The binder covers a largely helical surface on a peptidylprolyl isomerase from Theileria, where aromatic and aliphatic side chains lie among polar and charged ones. It is a 77-residue minibinder that meets this surface mainly with its first and fourth helices.

Target sequence: MIQLDYAFPEDEEFLKKFEDVKLSTNLNMAIVNYKLNNFNDSIKHCNEVLSDYPDNLKALTRKAMSFMALCKLNEARSILMKILQLDENSEYAKKELERIKQIVTNK

Starting binder: MEREKAREFIELLSEIAKADVDKIVDSKEEFDSKFAKAKKLVKSINDGELKRLLKKGEEAGKFIKSLIKVAEKLAKQ

Here is the predicted structure of the unmutated complex.
């Protein structure tokens, strides 16, 4: 979160908009890097979002997708379980957790 | 007035940051132009307190140029 300086009321509104810019840019960076198969860079930008907004579902979902693509199943499972804590009806998280279970048990 | 320039700077950054990735891919030149204009606006500001405030905006948007460049790579696939 950007620290606020209270010189003028409009300045506080600018600082809030800068926070929105930071959030939106990093979410879009995560999407574009994922689409380019740059999964570690996608995760980097997800982490930029999560450092200020730990429960942001868009960032958590993209991070889980990136770990799945990297075959880092333990890391993906941890995030998918957190997604279900925040949204128990997440069809994405349920499907991916079941997929991980099948991969692990079919060894 | 320099506060009007500051307002325009944040609106330009917001437009780029909130754009759907597919729109950036389809309209790269439009977004390059917005970013170039935003850079020009912040350079034209001389008020020290306002410059310090917009420095926080530059840090908040530090990946905006990278976003446009990376979106360009996606468009070429």
């Amino acid at each position: 979160m950007i620290q606020l300086d209270y010189a003028f009321p409009e300045d506080e509104e600018f600082l809030k908009k800068f926070e929105d810019v930071k959030l939106s840019t990093n979410l879009n960076m995560a999407i574009v890097n994922y689409k380019l198969n740059n999964f570690n860079d996608s995760i980097k930008h997800c982490n930029e979002v999560l450092s200020d907004y730990p429960d942001n579902l868009k960032a958590l979902t993209r991070k889980a997708m990136s770990f799945m693509a990297l075959c880092k199943l333990n890391e993906a499972r941890s995030i998918l379980m957190k997604i279900l804590q925040l949204d128990e009806n997440s069809e994405y998280a349920k499907k991916e957790l079941e997929r991980i279970k099948q991969i692990v048990t079919n060894k | 007035m320099e506060r009007e320039k500051a307002r325009e700077f944040i609106e330009l950054l917001s437009e780029i940051a909130k754009a759907d990735v597919d729109k950036i891919v389809d309209s790269k030149e439009e977004f390059d132009s917005k970013f170039a204009k935003a850079k020009k606006l912040v350079k034209s500001i001389n008020d020290g307190e306002l410059k310090r405030l917009l420095k926080k905006g530059e840090e908040a948007g530090k990946f905006i140029k990278s976003l446009i460049k990376v979106a360009e790579k996606l468009a070429k696939q």

Every structure and outcome here is computed, with no laboratory measurement behind it. Each design mutates the best binder so far, called the reference, and is compared with it.

## Design 1: position 60

With glutamate in place of the binder's Ala60, predicted binding is sharply down. The alanine, on helix 4, only grazes the target's Phe18 and Val21. The variant has no reliable pose, but a larger, charged side chain probably fits poorly beside these nonpolar residues.

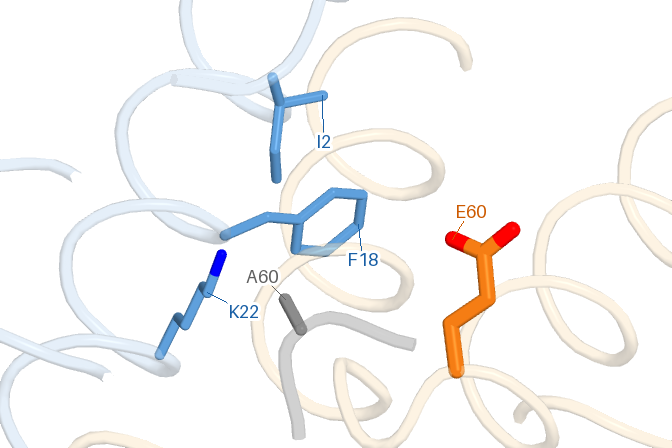
Glutamate (orange) in place of Ala60 (gray), laid onto the reference pose near the target's Ile2, Phe18 and Lys22 (blue). In every panel, a dashed line is a polar contact in that particular model; the discussion ignores those that don't recur across predictions.

## Design 2: position 9

For the variant with leucine in place of Phe9, the interface is predicted to bind less well. The phenylalanine, on helix 1, packs against the target's Phe18, which leucine hardly reaches. The larger aromatic ring appears to be what closes the gap.

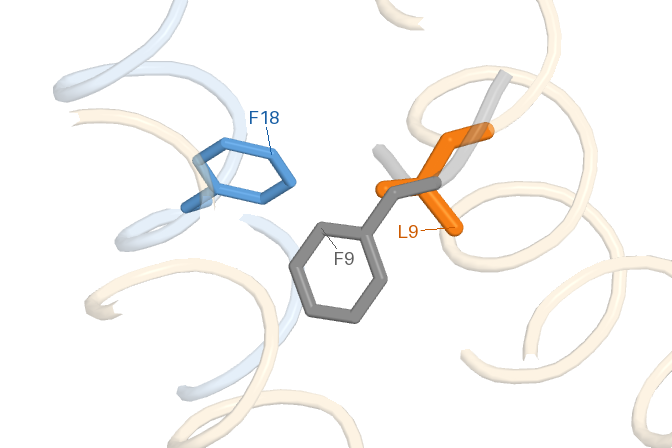
Leucine in place of Phe9, beside the target's Phe18.

## Design 3: positions 56, 60 and 67

Carrying arginine in place of Lys56 and valines in place of Ala60 and Leu67, the binder forms a much weaker predicted interaction than the reference. Along helix 4, Arg56 trades the target's Leu15 for a salt bridge to its Glu19, and Val60 packs on the target's Val21. Val67 keeps the target's Met29 but loses its Thr25 and Asn28. That lost reach may matter, although the three effects cannot be separated.

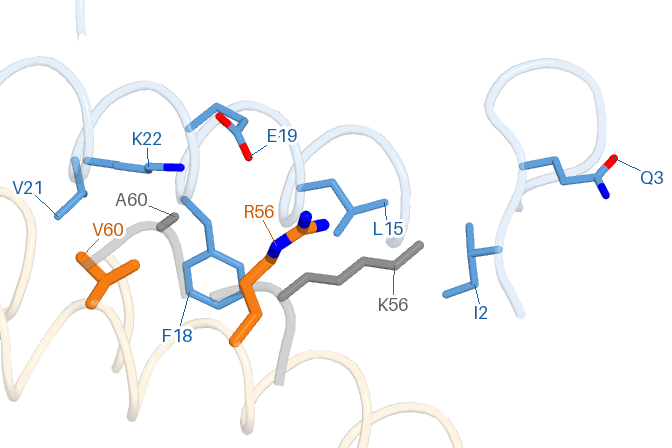
Arginine in place of Lys56 and valine in place of Ala60, with target residues including Leu15, Phe18, Glu19 and Val21.

## Design 4: position 19

Computationally, the binder with threonine in place of Ala19 compares unfavorably with the reference. This loop residue makes a backbone hydrogen bond to the target's Asn28 both before and after, so the contacts leave the decline unexplained.

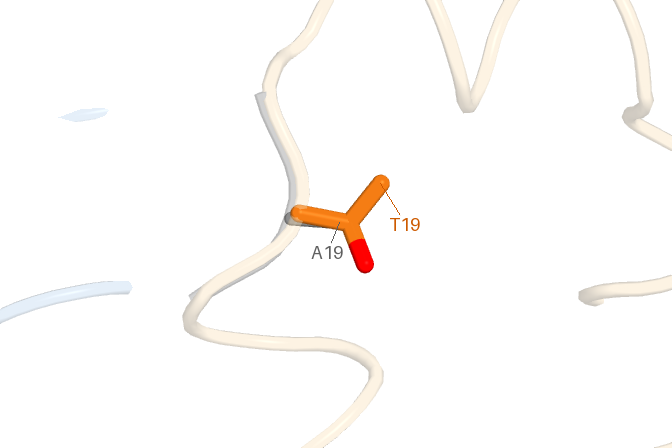
Threonine in place of Ala19, with no target residue near enough to draw.

## Design 5: positions 3, 19 and 56

Lysine in place of Arg3, isoleucine in place of Ala19 and glutamate in place of Lys56 together greatly weaken predicted affinity. Arg3 forms salt bridges with the target's Glu10 and Asp11, whereas lysine merely brushes Glu10. Ile19 loses the backbone hydrogen bond to the target's Asn28, Glu56 loses the target's Leu15, and the binder's Phe9 leaves the target's Phe18. Any of these losses could contribute.

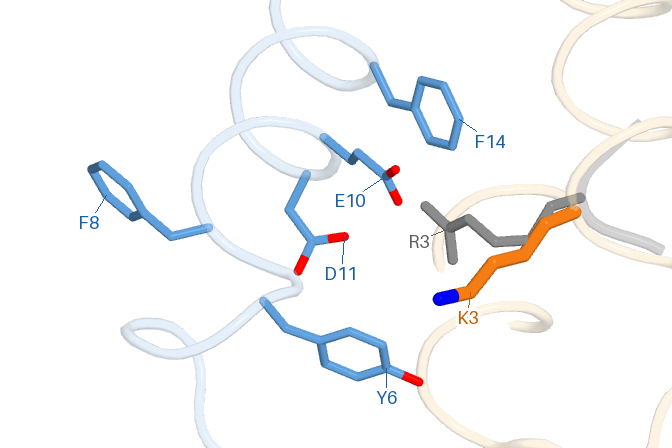
Lysine in place of Arg3, with target residues including Glu10, Asp11 and Phe14.

## Design 6: position 11

Lysine in place of the binder's Glu11 is predicted to leave binding about the same. The salt bridge from helix 1 to the target's Lys17 disappears, and the lysine finds no lasting partner. The ion pair seems dispensable, as is common where water competes for the charges.

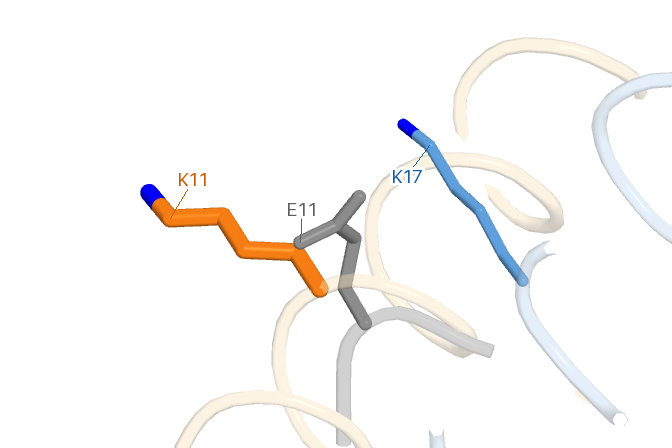
Lysine in place of Glu11, near the target's Lys17.

## Design 7: positions 9, 21 and 64

With leucine in place of Phe9, isoleucine in place of Val21 and phenylalanine in place of Ile64, predicted binding falls steeply. In the reference, the binder's Val21 on helix 2 rests against the target's Asn28, Ile31 and Val32, while Ile64 meets the target's own Val21. The variant cannot be placed with confidence. Leu9 is already unfavorable alone, and the two larger side chains may add crowding.

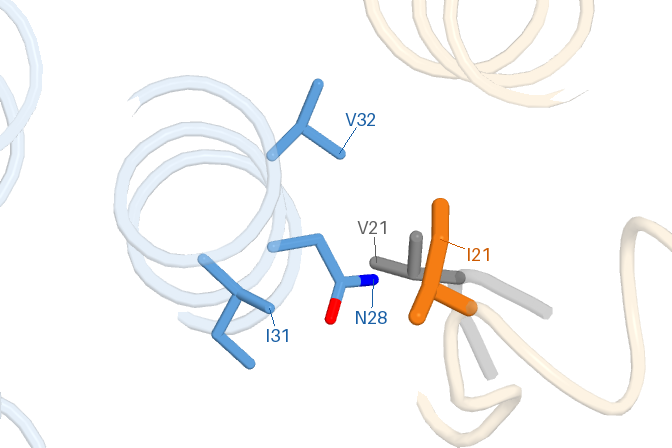
Isoleucine in place of the binder's Val21, with the target's Asn28, Ile31 and Val32.

## Design 8: position 63

The variant with leucine in place of Phe63 is predicted to bind better, and it becomes the reference. Both side chains pack from helix 4 onto the target's Thr25. Leucine may fit more easily beside this small residue, but the contacts do not reveal the cause.

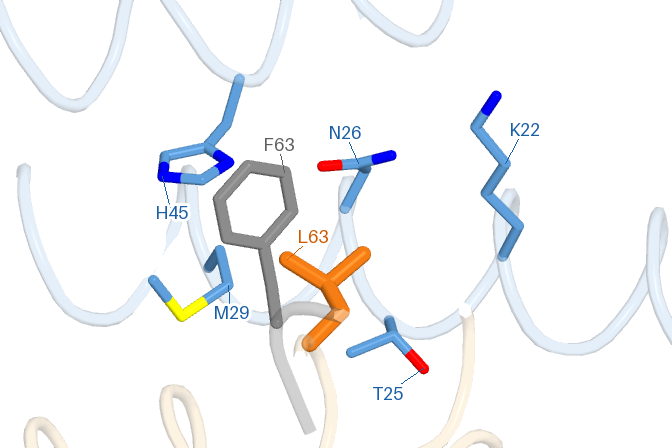
Leucine in place of Phe63, with target residues including Lys22, Thr25, Asn26 and Met29.

## Design 9: positions 6, 53 and 70

Carrying leucine in place of Ala6, histidine in place of Leu53 and lysine in place of Val70, the binder forms a stronger predicted interaction than the reference. Leu6 keeps the target's Phe14 and also reaches its Phe18. His53 retains packing on the target's Asp11, Phe14 and Leu15 and adds a hydrogen bond to the Asp11 backbone. Lys70 still lies on the target's Met29 and Val32, but extends to its Leu36 and hydrogen-bonds to its Asn33.

Each mutation thus adds contact while preserving the old packing, which plausibly outweighs losses elsewhere, including the salt bridge from the binder's Arg3 to the target's Glu10. None can be credited alone. All three join Leu63 in the new reference.

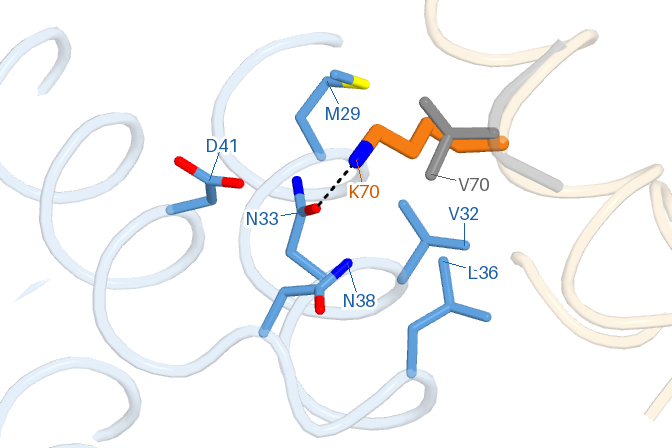
Lysine in place of Val70, with target residues including Met29, Val32, Asn33 and Leu36.

## Design 10: positions 3, 17 and 66

With valine in place of Arg3, serine in place of Ala17 and valine in place of Ser66, the computed binding compares very poorly with the reference. Arg3 packs on the target's Phe8, Glu10 and Phe14 and pairs with its Asp11. Ala17 nestles against the target's Val21, Ser24 and Thr25, while Ser66 only skims its Met29. No dependable pose emerges, though removing arginine's reach and charge is one plausible cause.

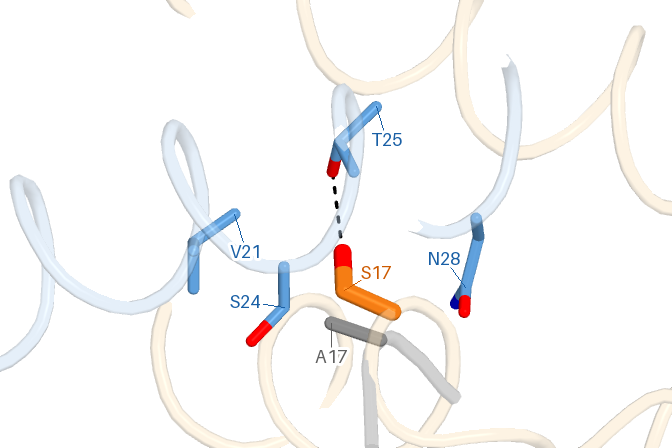
Serine in place of Ala17, with the target's Val21, Ser24, Thr25 and Asn28.

## Design 11: positions 16, 22 and 57

Valine in place of Ile16, glutamate in place of Asp22 and arginine in place of Gly57 greatly lower predicted affinity. Asp22 forms a salt bridge with the target's Lys35, while Ile16 and Gly57 lightly touch its Asn28 and Phe18, respectively. The variant's position is uncertain. Arginine may not fit where glycine sits, but that mutation is not isolated.

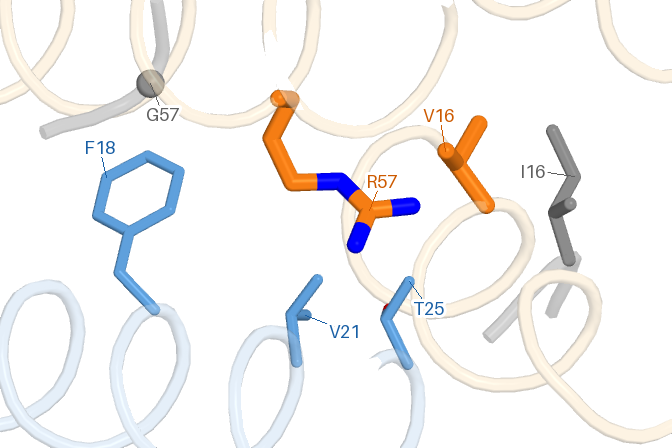
Arginine in place of Gly57 and valine in place of Ile16, laid onto the reference pose near the target's Phe18, Val21 and Thr25.

## Design 12: position 10

Valine in place of Ile10 is predicted to leave binding essentially unchanged, so isoleucine stays. The shorter side chain loses the target's Phe14 but keeps its Lys17 and Phe18. The binder's Leu6 and His53 also cover Phe14 in the reference, perhaps making this contact redundant.

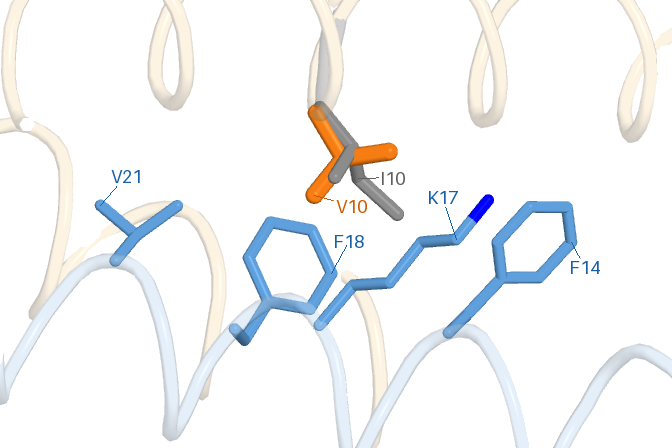
Valine in place of Ile10, with the target's Phe14, Lys17, Phe18 and Val21.

## Design 13: position 13

With phenylalanine in place of Leu13, predicted binding drops sharply. Either residue packs from helix 1 on the target's Val21. Elsewhere, however, the binder's Asp22 and Lys56 lose their salt bridges to the target's Lys35 and Glu19. Although a few other contacts form, the bulkier ring may shift how the binder sits.

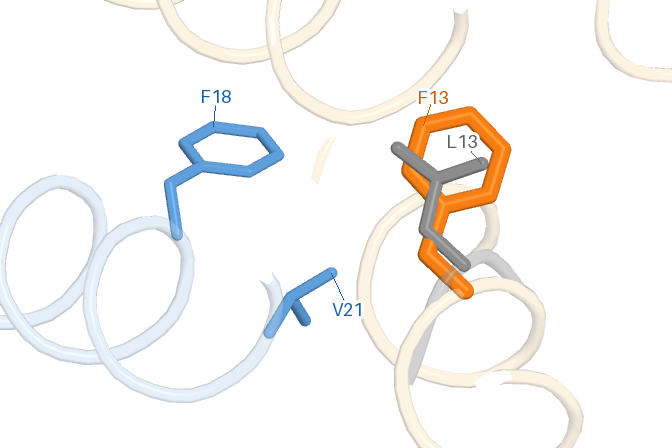
Phenylalanine in place of Leu13, beside the target's Phe18 and Val21.

## Design 14: positions 52, 67 and 73

For the variant with lysine in place of Arg52, serine in place of Leu67 and arginine in place of Lys73, the predicted interface is far poorer. Lys52 gains a salt bridge to the target's Asp11, and Arg73 stays on its Leu36. Ser67, like valine earlier, keeps only the target's Met29, and the binder's Ala17 loses the target's Ser24 and Thr25. Leucine's length probably matters, though it is never changed alone.

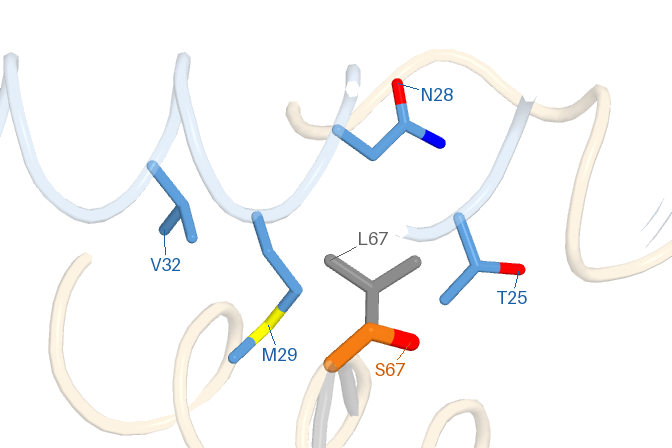
Serine in place of Leu67, with the target's Thr25, Asn28, Met29 and Val32.

## Design 15: positions 21, 50 and 71

Carrying histidine in place of Val21, alanine in place of Leu50 and isoleucine in place of Ala71, the binder is expected to bind far more weakly. His21 keeps the target's Ile31 but loses its Asn28 and Val32. Positions 50 and 71 give up faint contacts with the target's Asp11 and Val32. A polar ring may suit this patch less than compact valine does, though the blame could be shared.

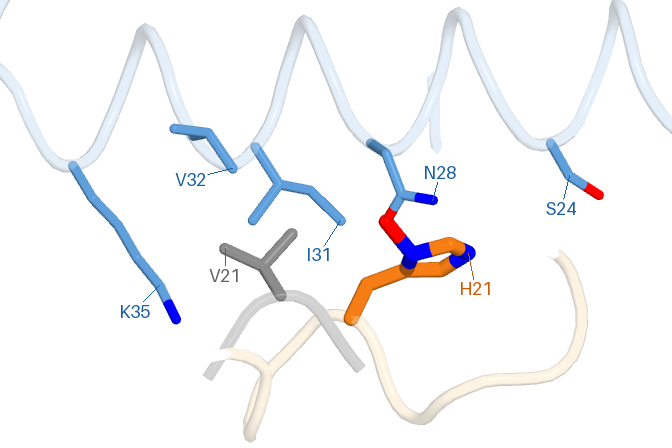
Histidine in place of the binder's Val21, with target residues including Asn28, Ile31 and Val32.

## Design 16: position 17

Computationally, the binder with isoleucine in place of Ala17 falls far short of the reference. Isoleucine still meets the target's Val21 and Ser24 but loses its Thr25. The backbone hydrogen bonds from binder positions 17 and 19 to the target's Asn28 both vanish, as does that from His53 to the target's Asp11. The branched side chain probably prevents the close approach that alanine allows.

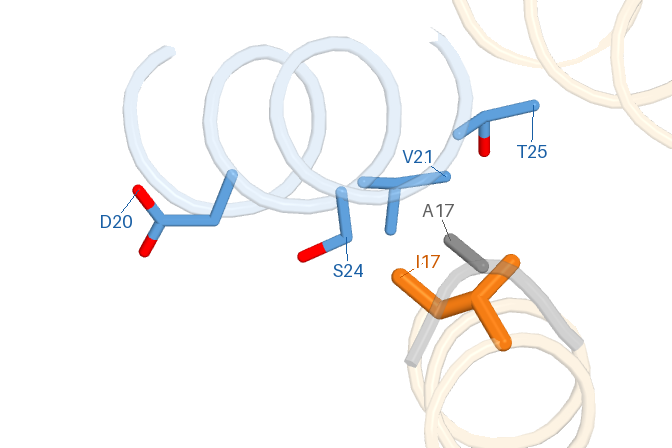
Isoleucine in place of Ala17, with the target's Asp20, Val21, Ser24 and Thr25.

## Design 17: positions 6, 70 and 73

Isoleucine in place of Leu6, methionine in place of Lys70 and valine in place of Lys73 greatly weaken predicted affinity. Ile6 keeps the target's Phe14 but loses its Phe18. Met70 retains only the target's Met29 and forfeits the hydrogen bond to its Asn33. Val73 moves from the target's Leu36 to its Val32. Reduced coverage at both ends of the site may explain the combined result.

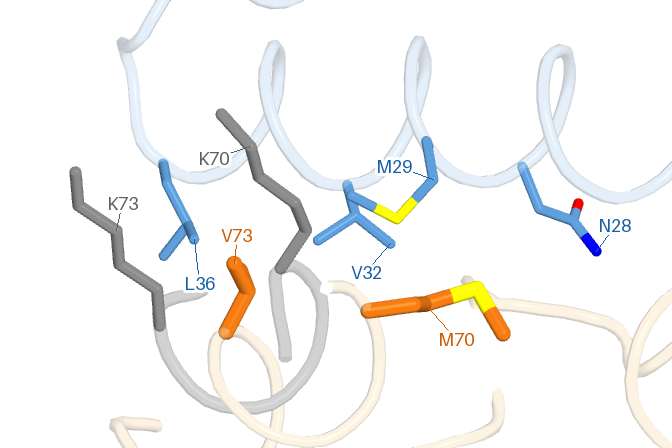
Methionine in place of Lys70 and valine in place of Lys73, with the reference laid onto the new pose near the target's Asn28, Met29, Val32 and Leu36.

## What the target favors

The best binder is design 9, which carries Leu6, His53, Leu63 and Lys70. It has a confidently modelled interface and is predicted to bind better than the starting design.

Its sequence: MEREKLREFIELLSEIAKADVDKIVDSKEEFDSKFAKAKKLVKSINDGELKRHLKKGEEAGKLIKSLIKKAEKLAKQ

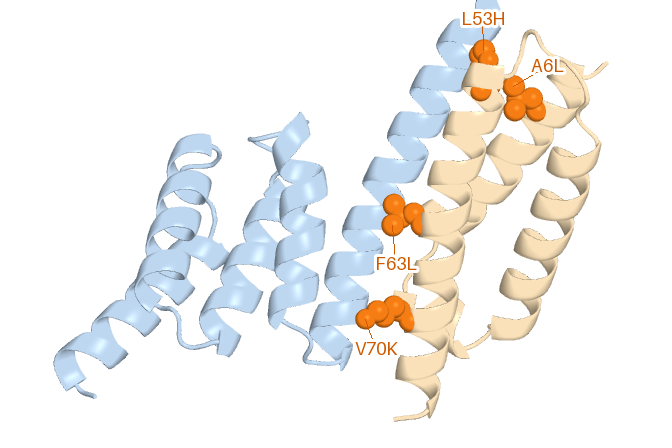
The whole complex, with the target pale blue, the binder pale orange and the side chains that differ from the start as orange spheres.

The predictions favor covering the target's Phe14 and Phe18 with nonpolar side chains: an aromatic at binder position 9, leucine at 6, and isoleucine or valine at 10. Nearby, the binder's Arg3 and His53 combine packing with polar bonds to the target's Asp11.

In the middle of the site, they favor leucine over phenylalanine at binder positions 13 and 63, and alanine at 17 and 19, where the backbone bonds to the target's Asn28. Toward the target's Met29, Val32 and Leu36, the preferred binder has compact Val21, Leu67 and a long Lys70 that also hydrogen-bonds to the target's Asn33. Support for binder positions 3, 6, 21, 53, 67 and 70 comes only from combined mutations.

The charge at binder position 11 appears to matter little. The predictions argue against extra bulk at 13 and 17, glutamate at 60 and, more tentatively, a shorter side chain at 67.